# Minibinder design against a bacterial GIY-YIG catalytic domain-containing protein

Target sequence: MNATAGFHYVYILHSEAGEYFYVGLTDDLASRLARHNAGAVPHTARRRPWQIKTAVAFRDREQAALFEK

Starting binder, 78 residues: SEEVIRELKRLWREYIRSGGSSSILYKSILYLVEIALEPLAELEGLKPEVREIIEGIRNDEPFSRKELRLIMEDIMRR

A model of the two together, with the target as the first chain:
Amino acid sequence: MNATAGFHYVYILHSEAGEYFYVGLTDDLASRLARHNAGAVPHTARRRPWQIKTAVAFRDREQAALFEK
Amino acid sequence: SEEVIRELKRLWREYIRSGGSSSILYKSILYLVEIALEPLAELEGLKPEVREIIEGIRNDEPFSRKELRLIMEDIMRR
């Protein structure tokens, strides 16, 4: 396990179909986006497809959680 | 928390002054609303529809451009 390589992301998703935004936190943007678009996240399933509009990377998960909150 | 709401108002004014075309300002507003959810939820006198939108975002619901506009317009009236 690589203890020094981790980033934590606060990301904004955009759904062009309905002009919707969703803000989330994840350590793996691609995996999390795939879950949103697979319909595995109930809150976002209705407005699929989603794309990442922007993301901000933090090395400190506490700071990422504070930023997202 | 009053400072975060004040900054939200300032960014919205700048965004409107830009003709609604600045994606950097719009992204900044999106992030700042997420930071300010608790102070926003505690505001008195919010329109019922705006309070409902804020509660939805607090419960991890997506929100629309129209909904963001409704929130900001209610805040700016104060």
């Amino acid at each position: 396990m690589n203890a020094t390589a981790g980033f934590h992301y606060v990301y904004i998703l955009h759904s062009e179909a309905g002009e919707y935004f969703y803000v989330g936190l994840t350590d793996d943007l691609a995996s999390r986006l795939a879950r949103h678009n697979a319909g595995a996240v109930p809150h976002t399933a209705r407005r699929r497809p989603w794309q990442i509009k922007t993301a901000v990377a933090f090395r400190d998960r506490e700071q990422a959680a504070l930023f997202e909150k | 928390s009053e400072e975060v709401i004040r900054e939200l108002k300032r960014l919205w004014r700048e965004y409107i002054r830009s003709g609604g075309s600045s994606s950097i300002l719009y992204k900044s507003i999106l992030y700042l609303v997420e930071i300010a959810l608790e102070p926003l939820a505690e505001l008195e006198g919010l329109k019922p529809e705006v309070r409902e939108i804020i509660e939805g975002i607090r419960n991890d619901e997506p929100f629309s451009r129209k909904e963001l506009r409704l929130i900001m317009e209610d805040i700016m009236r104060r």

All structures and binding outcomes here come from a structure prediction model, and none is measured in an assay.

## 1. Asp60Arg

The first candidate reverses the charge of Asp60, in a binder loop. The starting design, the incumbent for now, has no reliable placement on the target, so Asp60 has no assignable partners. The predicted effect is negative. The candidate also lacks a reliable placement, leaving no contacts to explain the loss.

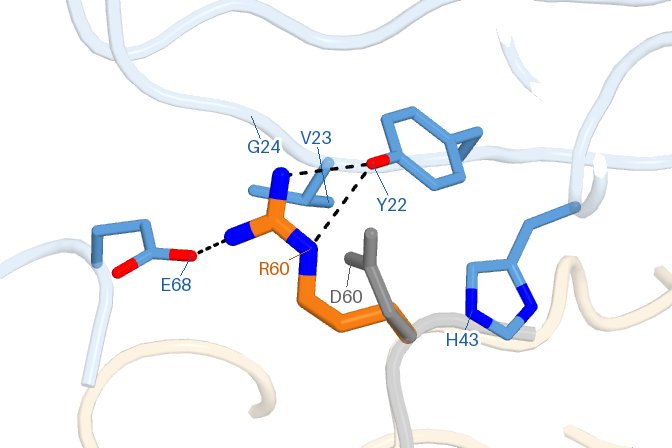
Asp60Arg with target Tyr22, Val23, Gly24, His43 and Glu68, showing the old side chain in gray, the new one in orange and the target's residues in blue. Only one of the repeated predictions is pictured each time, with dashes for its possible hydrogen bonds; the text counts only contacts that most of the models share.

## 2. Glu67Ile

A hydrophobic side chain replaces Glu67 in the binder's fourth helix, whose contacts are likewise undefined. This candidate is inferior by the score. Its position on the target remains uncertain, and so does the reason.

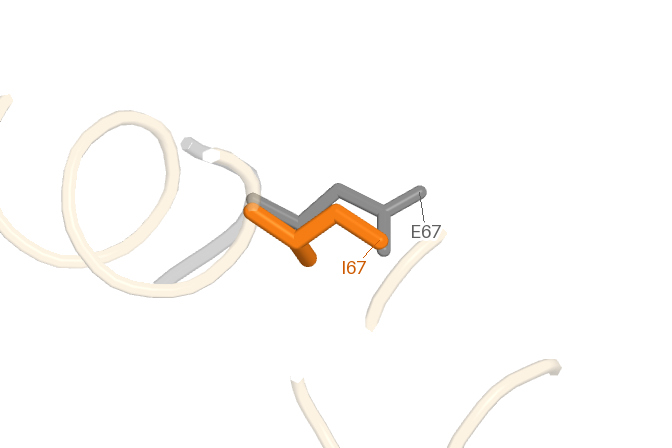
Glu67Ile, with no target residue near enough to be drawn.

## 3. Phe63Tyr

This substitution adds a hydroxyl to the binder's loop residue Phe63, which has no established partners. The effect on predicted binding is negative. With neither design convincingly docked, no particular interaction can be blamed.

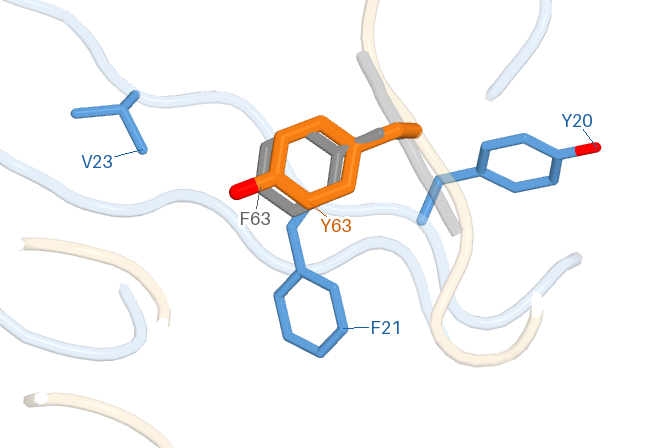
Phe63Tyr beside target Tyr20, Phe21 and Val23.

## 4. Leu30Ile

Leu30, in the second helix of the still unplaced binder, becomes its isomer isoleucine. By the score the candidate is far superior, and it becomes the incumbent.

The model now docks the binder with confidence, with Ile30 against Ile12 and Phe21 on the target's strands. Size and hydrophobicity are unchanged, so shape is the likely cause: branching closer to the backbone may suit this nonpolar patch.

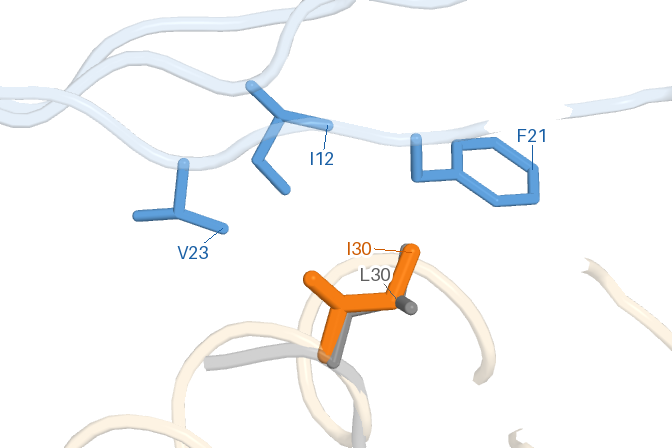
Leu30Ile with target Ile12, Phe21 and Val23.

## 5. Pro62Lys

Lysine replaces the binder's Pro62, a loop residue nestled among target Tyr22, His43, Thr44 and Trp50. The predicted effect is strongly negative, and the binder no longer docks reliably. Proline probably both stiffens the loop and fills a largely aromatic niche, two jobs for which a flexible, charged chain is poorly suited.

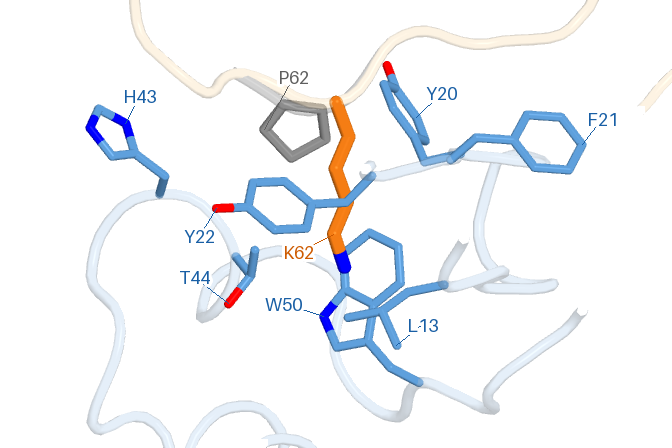
Pro62Lys among target residues including Tyr22, His43, Thr44 and Trp50.

## 6. Tyr31Leu

Tyr31, in the binder's second helix, is shortened to leucine. The tyrosine hydrogen-bonds to the backbone of target Val10 and packs against Val10, Ile12, Thr54, Val56 and Phe67. The candidate is superior by the score and takes over as the incumbent.

Leu31 makes no consistent target contact here, and the binder shifts. Its Tyr26 leaves target Phe21 for Ile12, Lys53 and Thr54, while its Lys27 lets go of Lys53 and Thr54. Removing the ring may let the helix settle more comfortably, so a residue with many contacts is not necessarily the most favorable one.

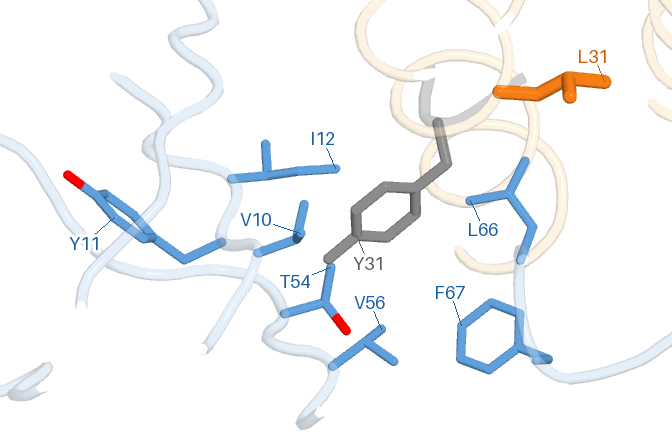
Tyr31Leu with target residues including Val10, Ile12, Thr54, Val56 and Phe67.

## 7. Ser64Tyr

The binder's small loop residue Ser64, which rests against target Tyr20, is enlarged to tyrosine. The result is far inferior by the score, with no dependable docking. The loop runs close to a target strand here and may have no room for an aromatic ring.

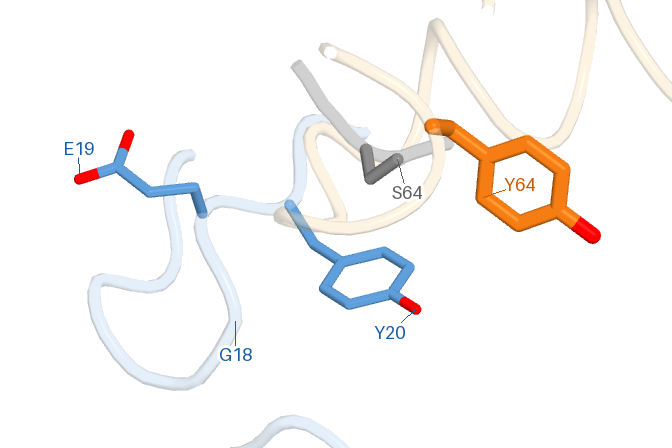
Ser64Tyr next to target Gly18, Glu19 and Tyr20.

## 8. Arg65Met

Methionine replaces Arg65 in the binder's fourth helix. The arginine forms a salt bridge and a backbone-to-backbone hydrogen bond with target Glu19, and packs against Phe21. The predicted effect is roughly neutral, so the incumbent stays.

Met65 keeps the backbone bond and the packing. The salt bridge disappears, as does a contact between binder Lys27 and target Phe67. The charge pair apparently adds little, as is common when water competes for such groups.

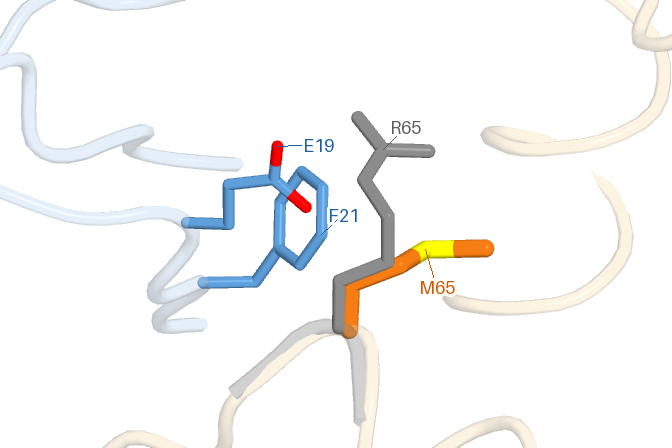
Arg65Met with target Glu19 and Phe21.

## 9. Leu31Met

The binder's Leu31, which has no consistent partner in the incumbent, becomes the longer, unbranched methionine. On predicted binding the effect is strongly negative.

Met31 reaches target Val10, Ile12 and Phe67, and the binder shifts: its Tyr26 returns to Phe21 and its Lys27 to Lys53 and Thr54. This resembles the arrangement with Tyr31. Both longer side chains may hold the helix in a less favorable position, although the contacts do not explain the size of this loss.

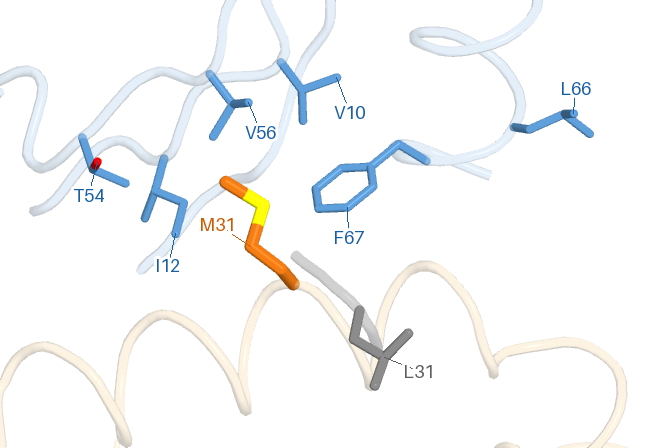
Leu31Met with target residues including Val10, Ile12 and Phe67.

## 10. Tyr26Leu

Leucine replaces Tyr26, which lies in the binder's second helix against target Ile12, Lys53 and Thr54. The predicted effect is large and positive, and this candidate is the new incumbent.

The binder moves again. Leu26 packs against target Phe21, while binder Lys27 leaves Phe67 and takes over Ile12, Lys53 and Thr54. Binder Ile29 loses touch with Ile12 and Phe21. A compact aliphatic side chain plausibly fits against the Phe21 ring while freeing space for its neighbor.

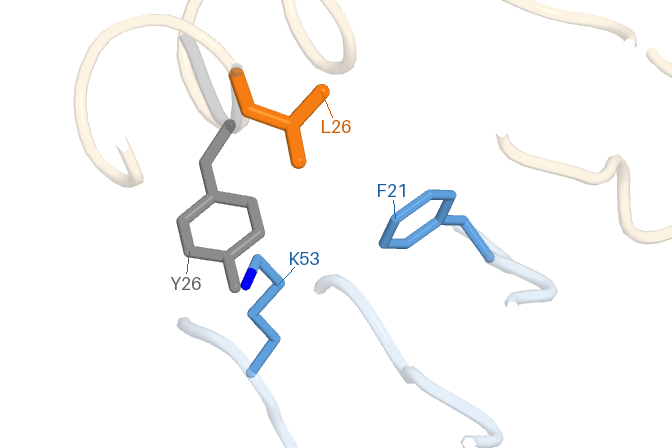
Tyr26Leu with target Phe21 and Lys53.

## 11. Arg65Leu

Binder Arg65, still paired with target Glu19 and packed against Phe21, is changed to leucine. The score barely distinguishes the two designs, and the incumbent is kept. Like methionine, leucine gives up the salt bridge but retains the backbone bond and the Phe21 contact, again suggesting that the charge is dispensable.

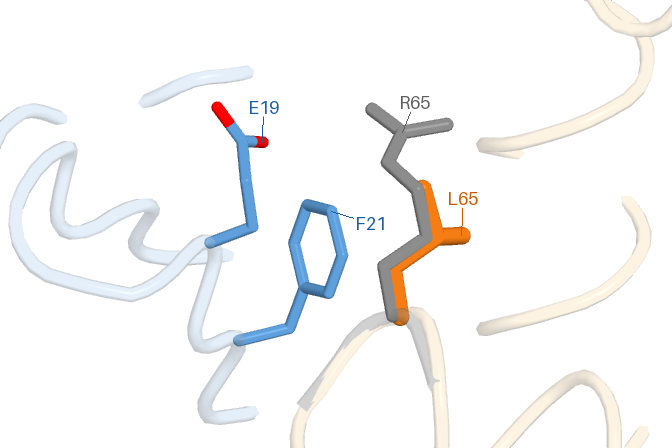
Arg65Leu with target Glu19 and Phe21.

## 12. Phe63Met

Methionine replaces the binder's loop residue Phe63, which packs against target Phe21 and shares a backbone hydrogen bond with it. By the score, the candidate is inferior.

The backbone bond survives and binder Pro62 gains a contact with target Tyr20, but Met63 no longer packs against Phe21. Losing the ring-to-ring contact is the likely cost. Since tyrosine also fares worse in the undocked starting design, the preference may be for a purely nonpolar ring.

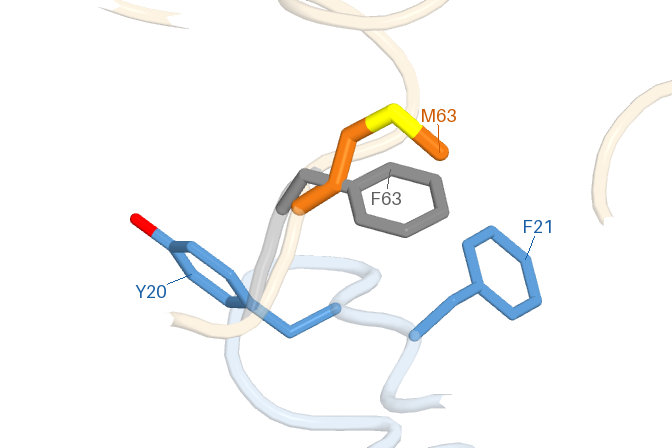
Phe63Met beside target Tyr20 and Phe21.

## 13. Ile30Phe

An aromatic ring is introduced at the binder's Ile30, which sits against target Ile12 and Phe21. The predicted effect is sharply negative, and confident docking is lost. Neither leucine nor phenylalanine yields a reliable placement here, which suggests that the site needs isoleucine's particular shape as well as its hydrophobicity.

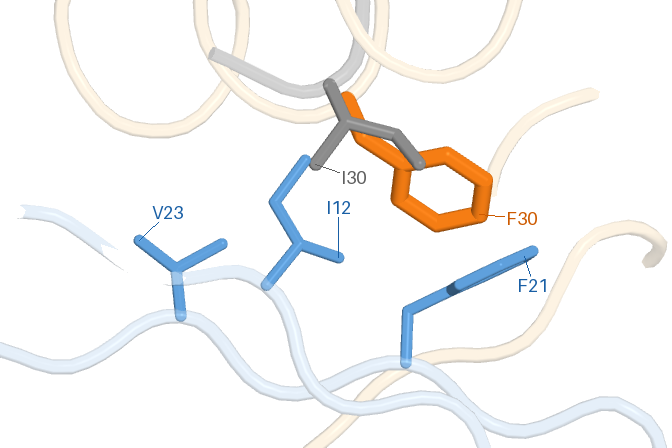
Ile30Phe with target Ile12, Phe21 and Val23.

## 14. Ile57Asp

Aspartate replaces Ile57, a residue in the binder's third helix that only grazes target Lys69. This candidate is far inferior by the score and cannot be placed reliably. So faint a contact does not explain the loss. Ile57 may instead support the binder's own fold, which a short, charged side chain with low helix propensity could disturb.

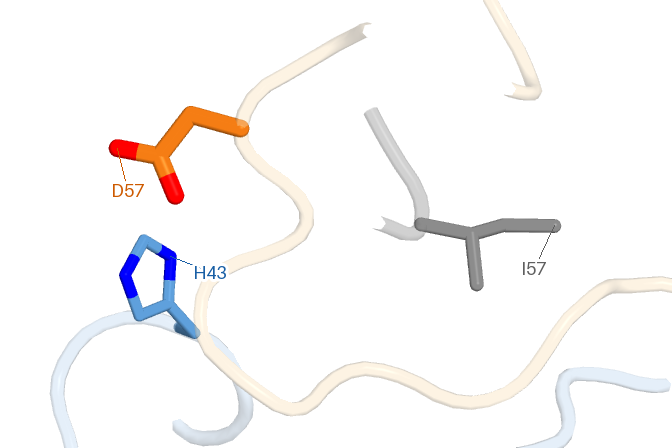
Ile57Asp near target His43.

## 15. Arg65Lys

This substitution keeps the positive charge of binder Arg65, the partner of target Glu19 and Phe21. Predicted binding is essentially unchanged, and the incumbent stands. Lys65 holds the backbone bond and the Phe21 contact but forms no salt bridge, consistent with the bridge mattering little.

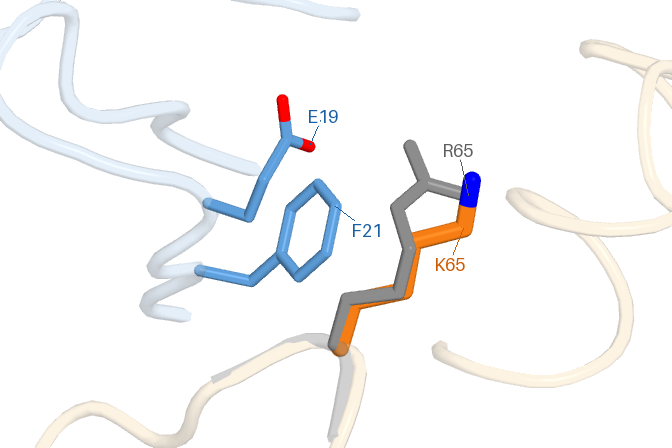
Arg65Lys with target Glu19 and Phe21.

## 16. Lys27Gln

Glutamine replaces Lys27 in the binder's second helix, where it lies against target Ile12, Lys53 and Thr54. The candidate is level with the incumbent by the score and is not carried forward.

Gln27 keeps the same partners, and binder Ser23 gains a hydrogen bond to target Lys53 without evident benefit. The position probably contributes through the nonpolar stem that both side chains share.

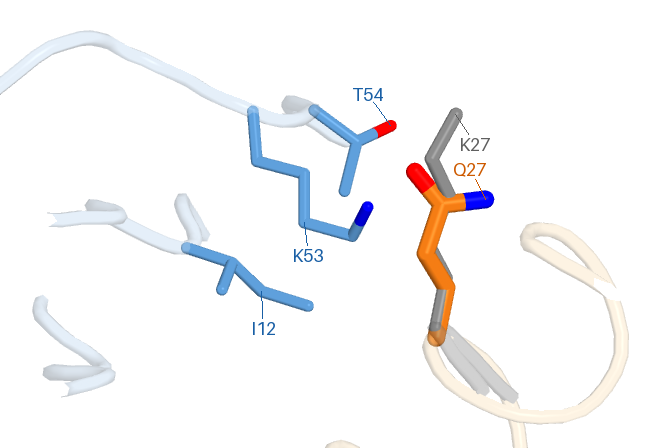
Lys27Gln with target Ile12, Lys53 and Thr54.

## 17. Arg65Asn

The short, polar asparagine replaces binder Arg65 at its contact with target Glu19 and Phe21. The predicted effect is negligible, leaving the incumbent in place. Asn65 loses the salt bridge but keeps the backbone bond and the packing. As these persist with every side chain tried, backbone placement seems to matter most here.

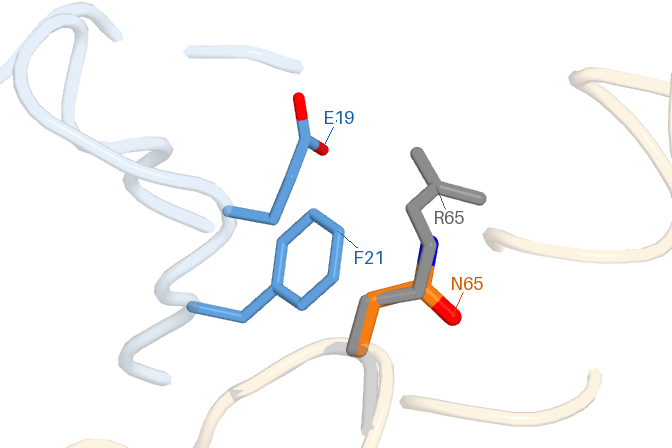
Arg65Asn with target Glu19 and Phe21.

## The best design and what the target favors

The best design is candidate 10, which carries Leu30Ile, Tyr31Leu and Tyr26Leu. It is far superior to the start by the score, and its interface is predicted with confidence.

Final sequence: SEEVIRELKRLWREYIRSGGSSSILLKSIILLVEIALEPLAELEGLKPEVREIIEGIRNDEPFSRKELRLIMEDIMRR

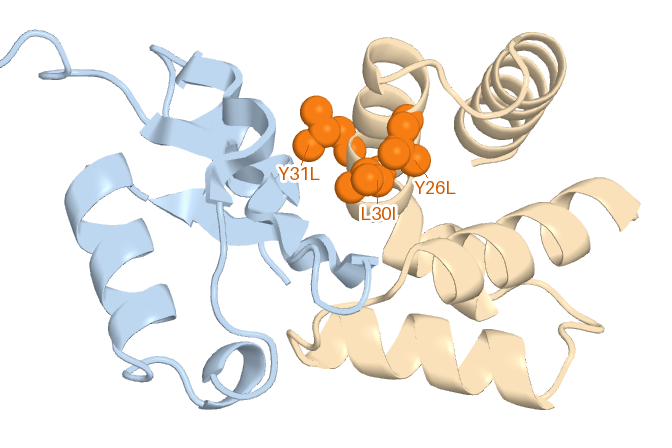
The whole final complex, with the target in pale blue, the binder in pale orange and the side chains that differ from the start as orange spheres.

The predictions favor compact aliphatic side chains where the binder's second helix meets the target's hydrophobic surface. Leu26 lies against target Phe21, Ile30 against Ile12 and Phe21, and Leu31, in the final model, against Ile12 and Phe67. Aromatic rings fare worse at all three positions, as do leucine at 30 and methionine at 31. Binder position 27 accepts lysine or glutamine. Binder Glu34 and Ile35 extend the interface to target Val23 and Phe67, respectively, but are untested.

The other anchor is the binder's stretch from 60 to 65. Here the predictions favor proline at 62 in the niche by target Tyr22 and Trp50, phenylalanine at 63 against Phe21, and a small residue such as serine at 64. Binder Asp60 hydrogen-bonds to target Tyr22 and forms a salt bridge with Lys69, while binder Glu61 hydrogen-bonds to His43, though neither is varied in a docked design. Backbone hydrogen bonds tie binder positions 63 and 65 to target Phe21 and Glu19, and position 65 tolerates charged, polar and nonpolar side chains alike.

The substitutions most disfavored in this region are lysine at 62, tyrosine at 64 and aspartate at nearby 57. Throughout, the predictions appear to reward close shape matching more than added bulk or extra contacts.